User: The target is a DUF1579 domain-containing protein from Gammaproteobacteria, and the design is an 82-residue minibinder.

Target: MRKYLIVFFMVSFNCLASNAPCDDKVYQQFDFWLGEWEVFSKDGKAVGKNSIKKQHGNCVITEHYESSKNYTGESLNIYDKATKKWNQSWVDNSGLFLALSGNWNGQAMVLRGERSDDNGSKVIHQIKWMPQKNGMVHQEWSVSKDQGQHWETLFYGVYKKLTSD

Starting design: MSSAAGYDVEEVAARLRALLTPEQRRQLKRALDSKSDEEFKARLRRLMENFAPDGTPSEIIELSELLDQAKRNREELRRLFQ

The predicted pose of the binder on its target:
Amino acid sequence: MRKYLIVFFMVSFNCLASNAPCDDKVYQQFDFWLGEWEVFSKDGKAVGKNSIKKQHGNCVITEHYESSKNYTGESLNIYDKATKKWNQSWVDNSGLFLALSGNWNGQAMVLRGERSDDNGSKVIHQIKWMPQKNGMVHQEWSVSKDQGQHWETLFYGVYKKLTSD
Amino acid sequence: MSSAAGYDVEEVAARLRALLTPEQRRQLKRALDSKSDEEFKARLRRLMENFAPDGTPSEIIELSELLDQAKRNREELRRLFQ
């Protein structure tokens, strides 16, 4: 009675399945903002257009904004795993620089940054992006002059897709 | 030494006139004439809501700071803001 020797042939997989640096779900938390948008005020006035794209190996969300009044601005947005925070750097053709950081809270992306006013007092800027079930995005820009105790809205925007799908 | 260069009420009034449309200047005048401090502040929030859709981010920030000066200097600004 001969016993057959079964030789296990071990095949090494080079598993090149998704190992890109920004594949984790946290890098997709801001994806609801991707698209070509027209931006309206709360009462329906057209304000401008915003082009939001994902670039650099899906690590960066870029924003290009323009209004009907020759105002333009851009931002770079990235999740920084060293600090575990989303970061936005806003720049525009008026020379404004806003640096904001924060997190997705399950319902909104909430980013904050500090500026000094003309008196040297600290002002906290907050922007919230709130995805809507109908595919719109609401955006609220507010300030606090008392370290987050009270907030005043500076702008509330309603984002509507320029093209369906 | 002076660190108060941004507090000249005449300059605040001039900056507000330059920044606001004629309609928005009328809104500010009505706010300055409010019966109470709470009505004043509520009308300033309404003014910001009406301004912001047409304003750049820098203009919106500037108006926010000018309206803070208006809150601190309401009586003097009311006199200056025809």

How does the design sit?

Expert: It lies against the target's strands, mainly through helices 3 and 4. Binder P57, I60 and I61 gather around target W141, with I61 also reaching L96 and H125. Binder M48 and A52 rest on target L154 and F155. Salt bridges link binder D54 to target K45 and K69, binder D68 to target K145, and binder K71 to target E152. All structures and binding outcomes here are computed predictions, not measurements.

User: What does P57A+I61L do?

Expert: Predicted binding is about the same, so the starting design remains the working design. At the start of helix 4, A57 keeps proline's contact with target W141 and trades packing against Y71 for a backbone hydrogen bond to it. L61 meets the same three residues as isoleucine, and binder Y7 picks up target D118.

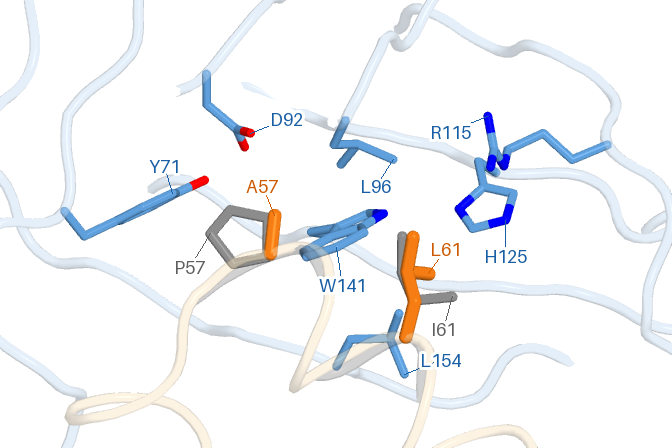
P57A+I61L near target Y71, L96, H125 and W141, with old side chains in gray, new ones in orange and target residues in blue. Here and below, any dashes link polar atoms that lie close in one sampled model; the text follows the consensus of the predictions, so the two can differ.

User: And L63M+E65Q, both in helix 4?

Expert: The predicted effect is neutral, and neither is kept. Position 63 has no lasting target contact with either side chain. Q65 still lies against target D117 and removes the negative charge that E65 places near target D118.

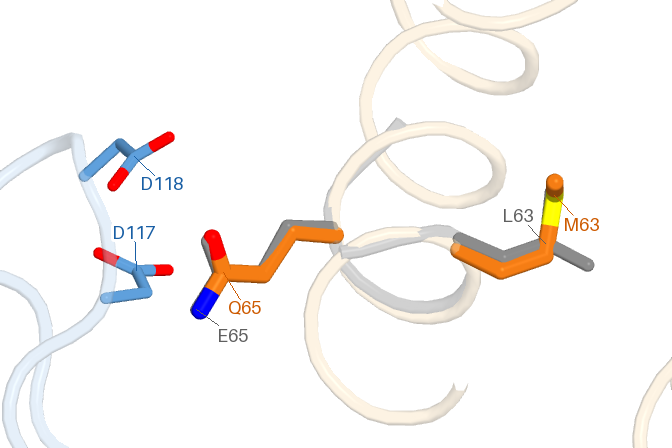
L63M+E65Q, with target D117 and D118.

User: What about E65Q alone?

Expert: It is expected neither to help nor to hurt. The contact with target D117 stays and the like-charge pairing with D118 goes, which suggests that this repulsion costs little.

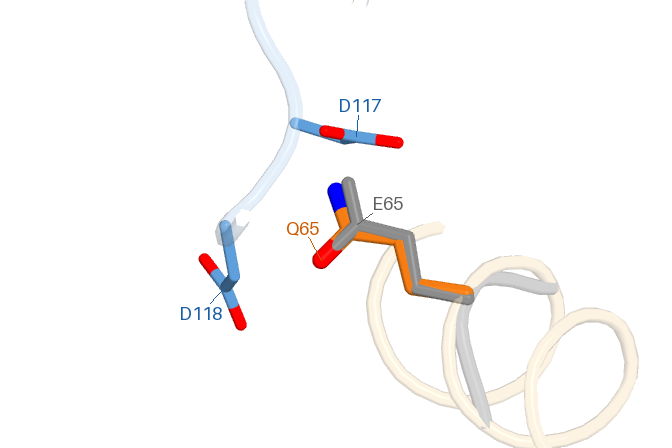
E65Q beside target D117 and D118.

User: How does N50V+S58R fare?

Expert: This variant is predicted to bind better and becomes the working design. In helix 4, S58 makes a hydrogen bond to target S94, whereas the longer R58 lies against S94 and bonds to the backbone of both S94 and G95. Arginine's several donors suit backbone carbonyls. Position 50, in helix 3, has no persistent target contact before or after, so R58 is the likelier cause, though the pair cannot establish that.

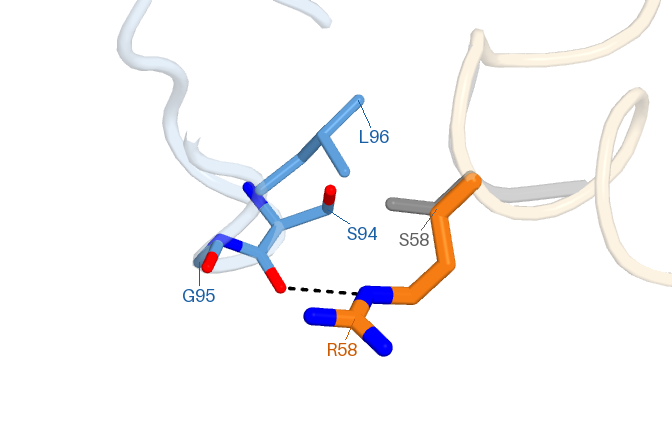
S58R beside target S94, G95 and L96.

User: What happens with A52S in helix 3?

Expert: Predicted binding hardly moves, so A52 stays. Serine preserves the contact with target F155 and adds a hydrogen bond to the backbone of L154. That bond may only repay the cost of taking a hydroxyl out of water.

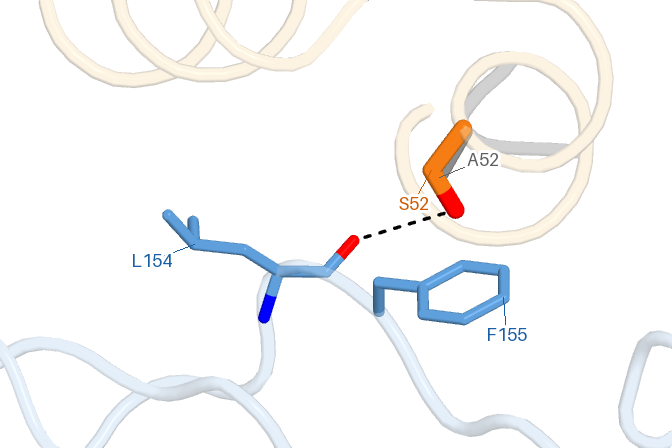
A52S next to target L154 and F155.

User: And I61S?

Expert: It is predicted to destabilize the complex greatly and is dropped. Isoleucine nestles against target L96, H125 and W141, while serine loses L96 and only grazes the other two. Since leucine was tolerated in the earlier pair, this site appears to need a sizeable hydrophobic side chain.

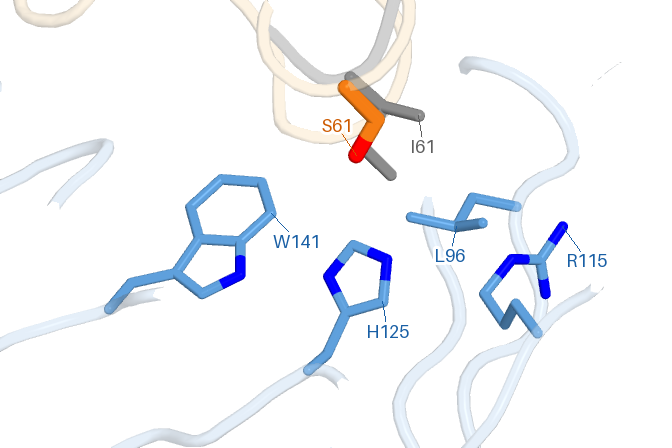
I61S among target L96, R115, H125 and W141.

User: What does R58V do?

Expert: The predicted effect is negative, so R58 stays. Valine still touches target S94, but its side chain cannot hydrogen-bond to the backbone of S94 and G95. With V50 unchanged, this supports a contribution from arginine itself.

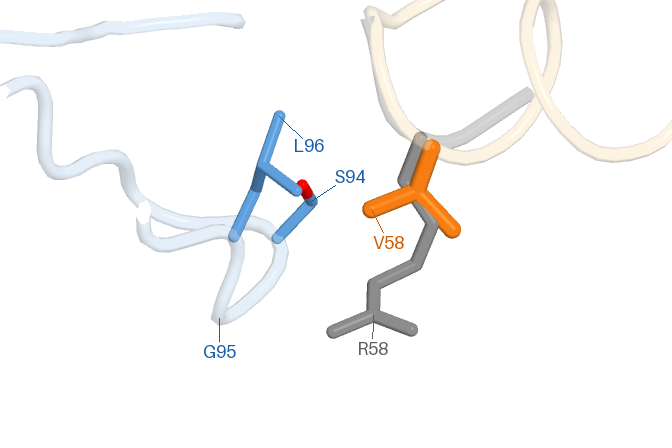
R58V by target S94, G95 and L96.

User: How about Q69Y in helix 4?

Expert: By the model, it is about as likely to bind, and it is not adopted. Binder Q69 only brushes target N119, and tyrosine finds no stable partner, so the ring seems to add nothing to the interface.

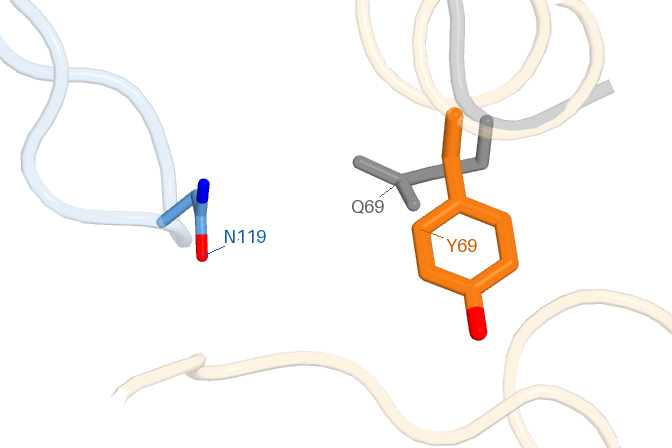
Q69Y near target N119.

User: What comes of R46A+P57D?

Expert: The variant is far less likely to bind, by the model, and is set aside with no reliable placement on the target. R46A removes a salt bridge from helix 3 to target D43. P57D puts a carboxylate where proline meets target Y71 and W141, and burying charge against aromatic rings is usually costly. Either could be responsible.

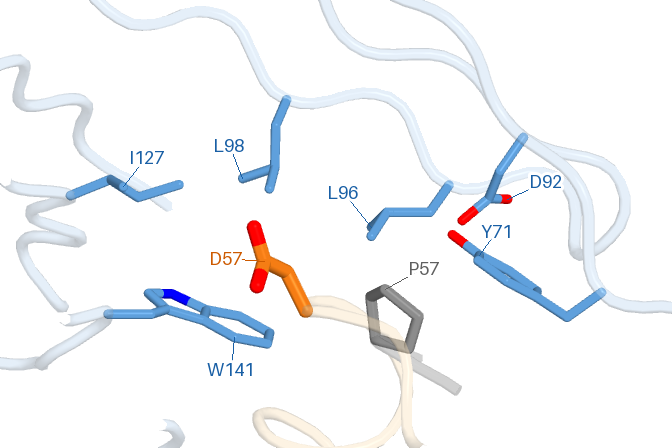
P57D overlaid on the working design's pose, near target Y71, D92, L96 and W141.

User: And D54E in helix 3?

Expert: Predicted binding is essentially unchanged, so D54 stays. In the working design, aspartate forms a salt bridge with target K45 and rests against K69, while the longer glutamate bridges to both. Either acid seems to suit these flexible lysines.

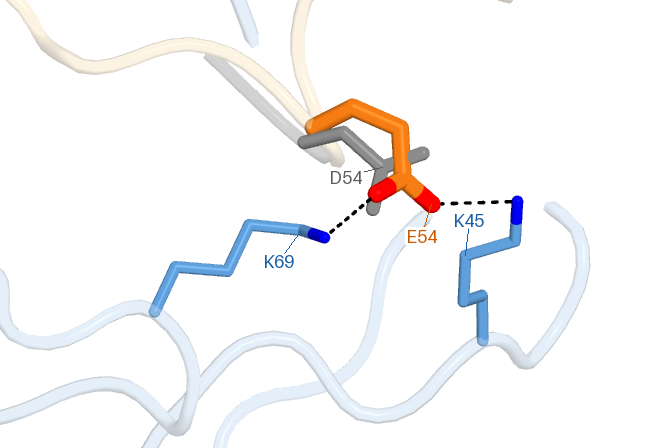
D54E with target K45 and K69.

User: What about T56L+E65R?

Expert: The pair is expected to hurt badly and is not kept. The model cannot place it confidently, so its contacts are unknown. T56, in the loop before helix 4, sits against target Y71, where leucine may fit poorly. Arginine at 65 might seem suited to target D117 and D118, but its own effect cannot be separated here.

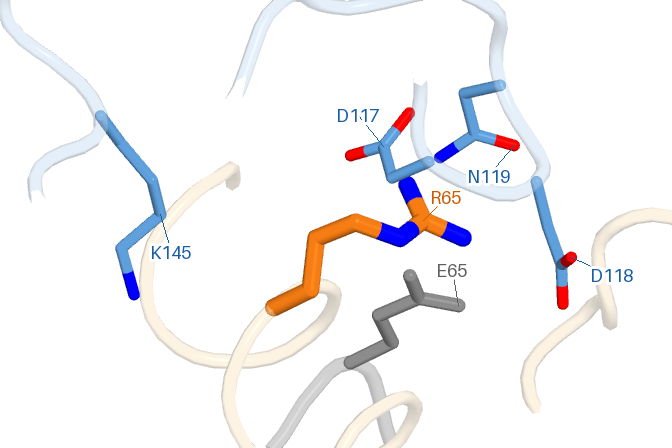
E65R overlaid on the working design's pose, near target D117, D118, N119 and K145.

User: How does I60V+S64L do?

Expert: It is predicted to bind much worse, with no dependable pose, and is discarded. Valine shortens a side chain that lies against target W141 and L154. Leucine adds bulk one helical turn along, where S64 just skims target V143 and L154. Lost packing, crowding or both could explain it.

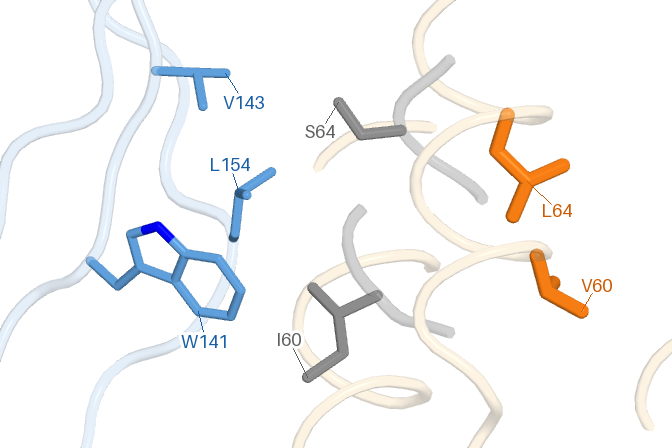
I60V+S64L overlaid on the working design's pose, with target W141, V143 and L154.

User: And T56V+S64G?

Expert: The predicted effect is strongly negative, so both original residues stay. No trustworthy pose emerges. Valine keeps threonine's shape beside target Y71 but lacks its hydroxyl, and glycine may loosen helix 4. Positions 56 and 64 have each been changed only in pairs, so neither can be blamed alone.

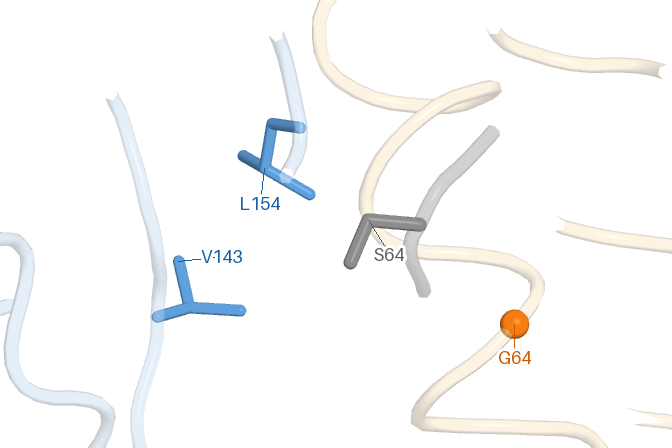
S64G overlaid on the working design's pose, near target V143 and L154.

User: What does R72E do?

Expert: It makes little predicted difference and is not carried forward. R72, farther along helix 4, scarcely reaches target N119, and glutamate holds no regular contact. Charge seems unimportant at this edge.

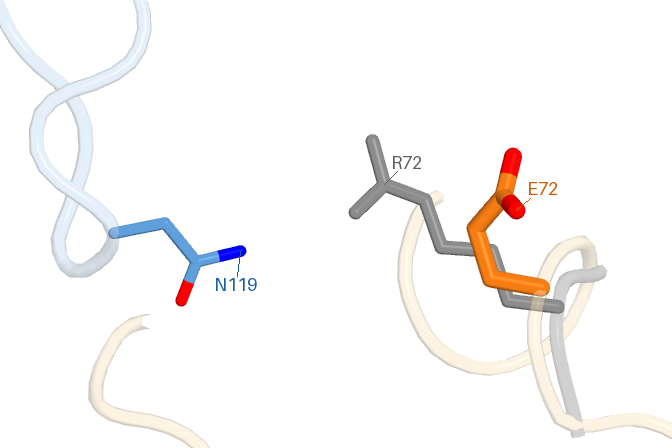
R72E near target N119.

User: What about P57G?

Expert: It is predicted to stabilize the complex and joins the working design. Glycine gives up proline's packing on target Y71 and W141 but makes a backbone hydrogen bond to Y71. Binder T56 now also touches target S94, and the backbone of R58 bonds to S94. A57 made a backbone bond to Y71 too, without a gain in its pair, so that bond may not be the whole reason. Glycine's size or flexibility may let this stretch settle closer.

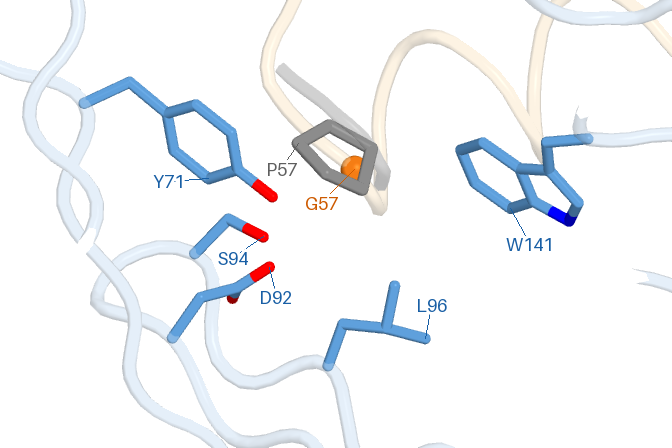
P57G near target Y71, D92, S94, L96 and W141.

User: And E62K in helix 4?

Expert: By the model, this variant is much less likely to bind, so E62 stays. It yields no reliable pose. E62 has no consistent target contact, so the contacts do not explain the loss.

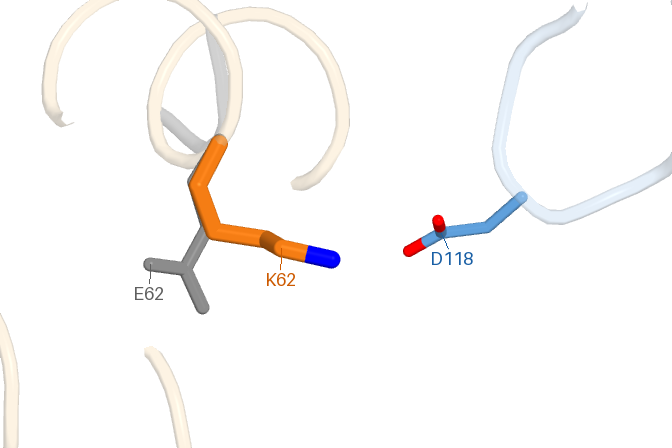
E62K overlaid on the working design's pose, with target D118.

User: How does L28M+P53A fare?

Expert: Predicted binding stays about level, and neither is adopted. Position 28, in helix 2, makes no sustained target contact either way. In helix 3, P53 rests on target S41, while alanine only grazes S41, K45 and V47, so the proline's packing appears dispensable.

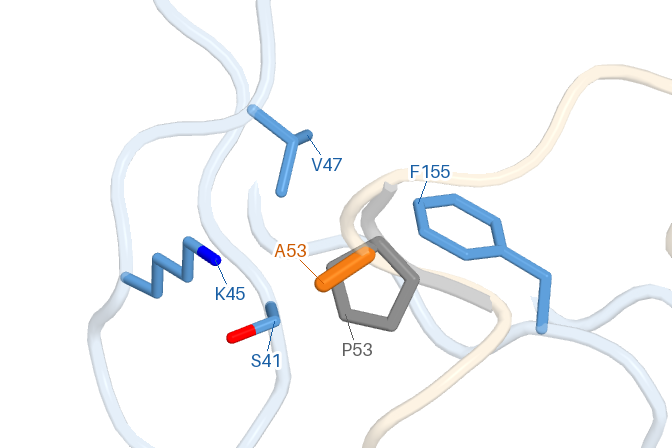
P53A near target S41, K45, V47 and F155.

User: Which design is best overall?

Expert: The one carrying N50V+P57G+S58R. It is predicted to bind far better than the starting design, and its interface is modelled with confidence.

Final design: MSSAAGYDVEEVAARLRALLTPEQRRQLKRALDSKSDEEFKARLRRLMEVFAPDGTGREIIELSELLDQAKRNREELRRLFQ

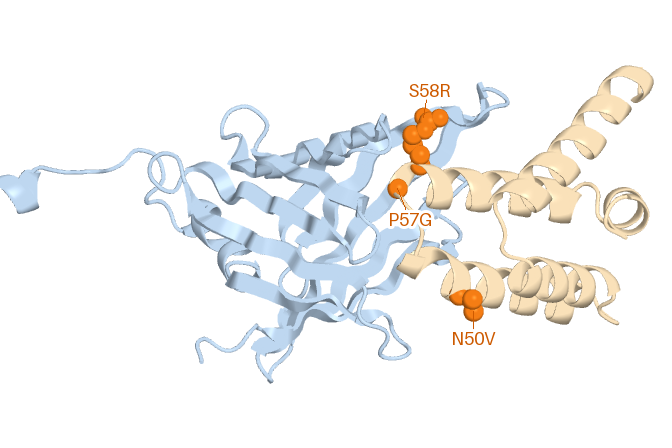
The final complex, with the target in pale blue, the binder in pale orange and the side chains that differ from the start as orange spheres.

User: What does this target want from a binder?

Expert: The predictions favor a hydrophobic center: isoleucine, or probably leucine, at binder 61 against target L96, H125 and W141, with I60 beside it on W141 and L154. Next to that, they favor glycine at 57, whose backbone bonds to target Y71, and arginine at 58, bonding to the target backbone around S94.

Around this center, the best design keeps binder M48 and A52 on target L154 and F155. It also keeps salt bridges from binder R46, D54, D68 and K71 to target D43, K45, K145 and E152, respectively. Either acid serves at 54, while extra bonds at 52 or 54 and the changes tried at 69 and 72 bring no predicted gain.

The predictions argue against serine at 61, valine at 58 and lysine at 62. They also disfavor R46A+P57D, T56L+E65R, I60V+S64L and T56V+S64G, although the cost of each individual substitution in those pairs is unresolved.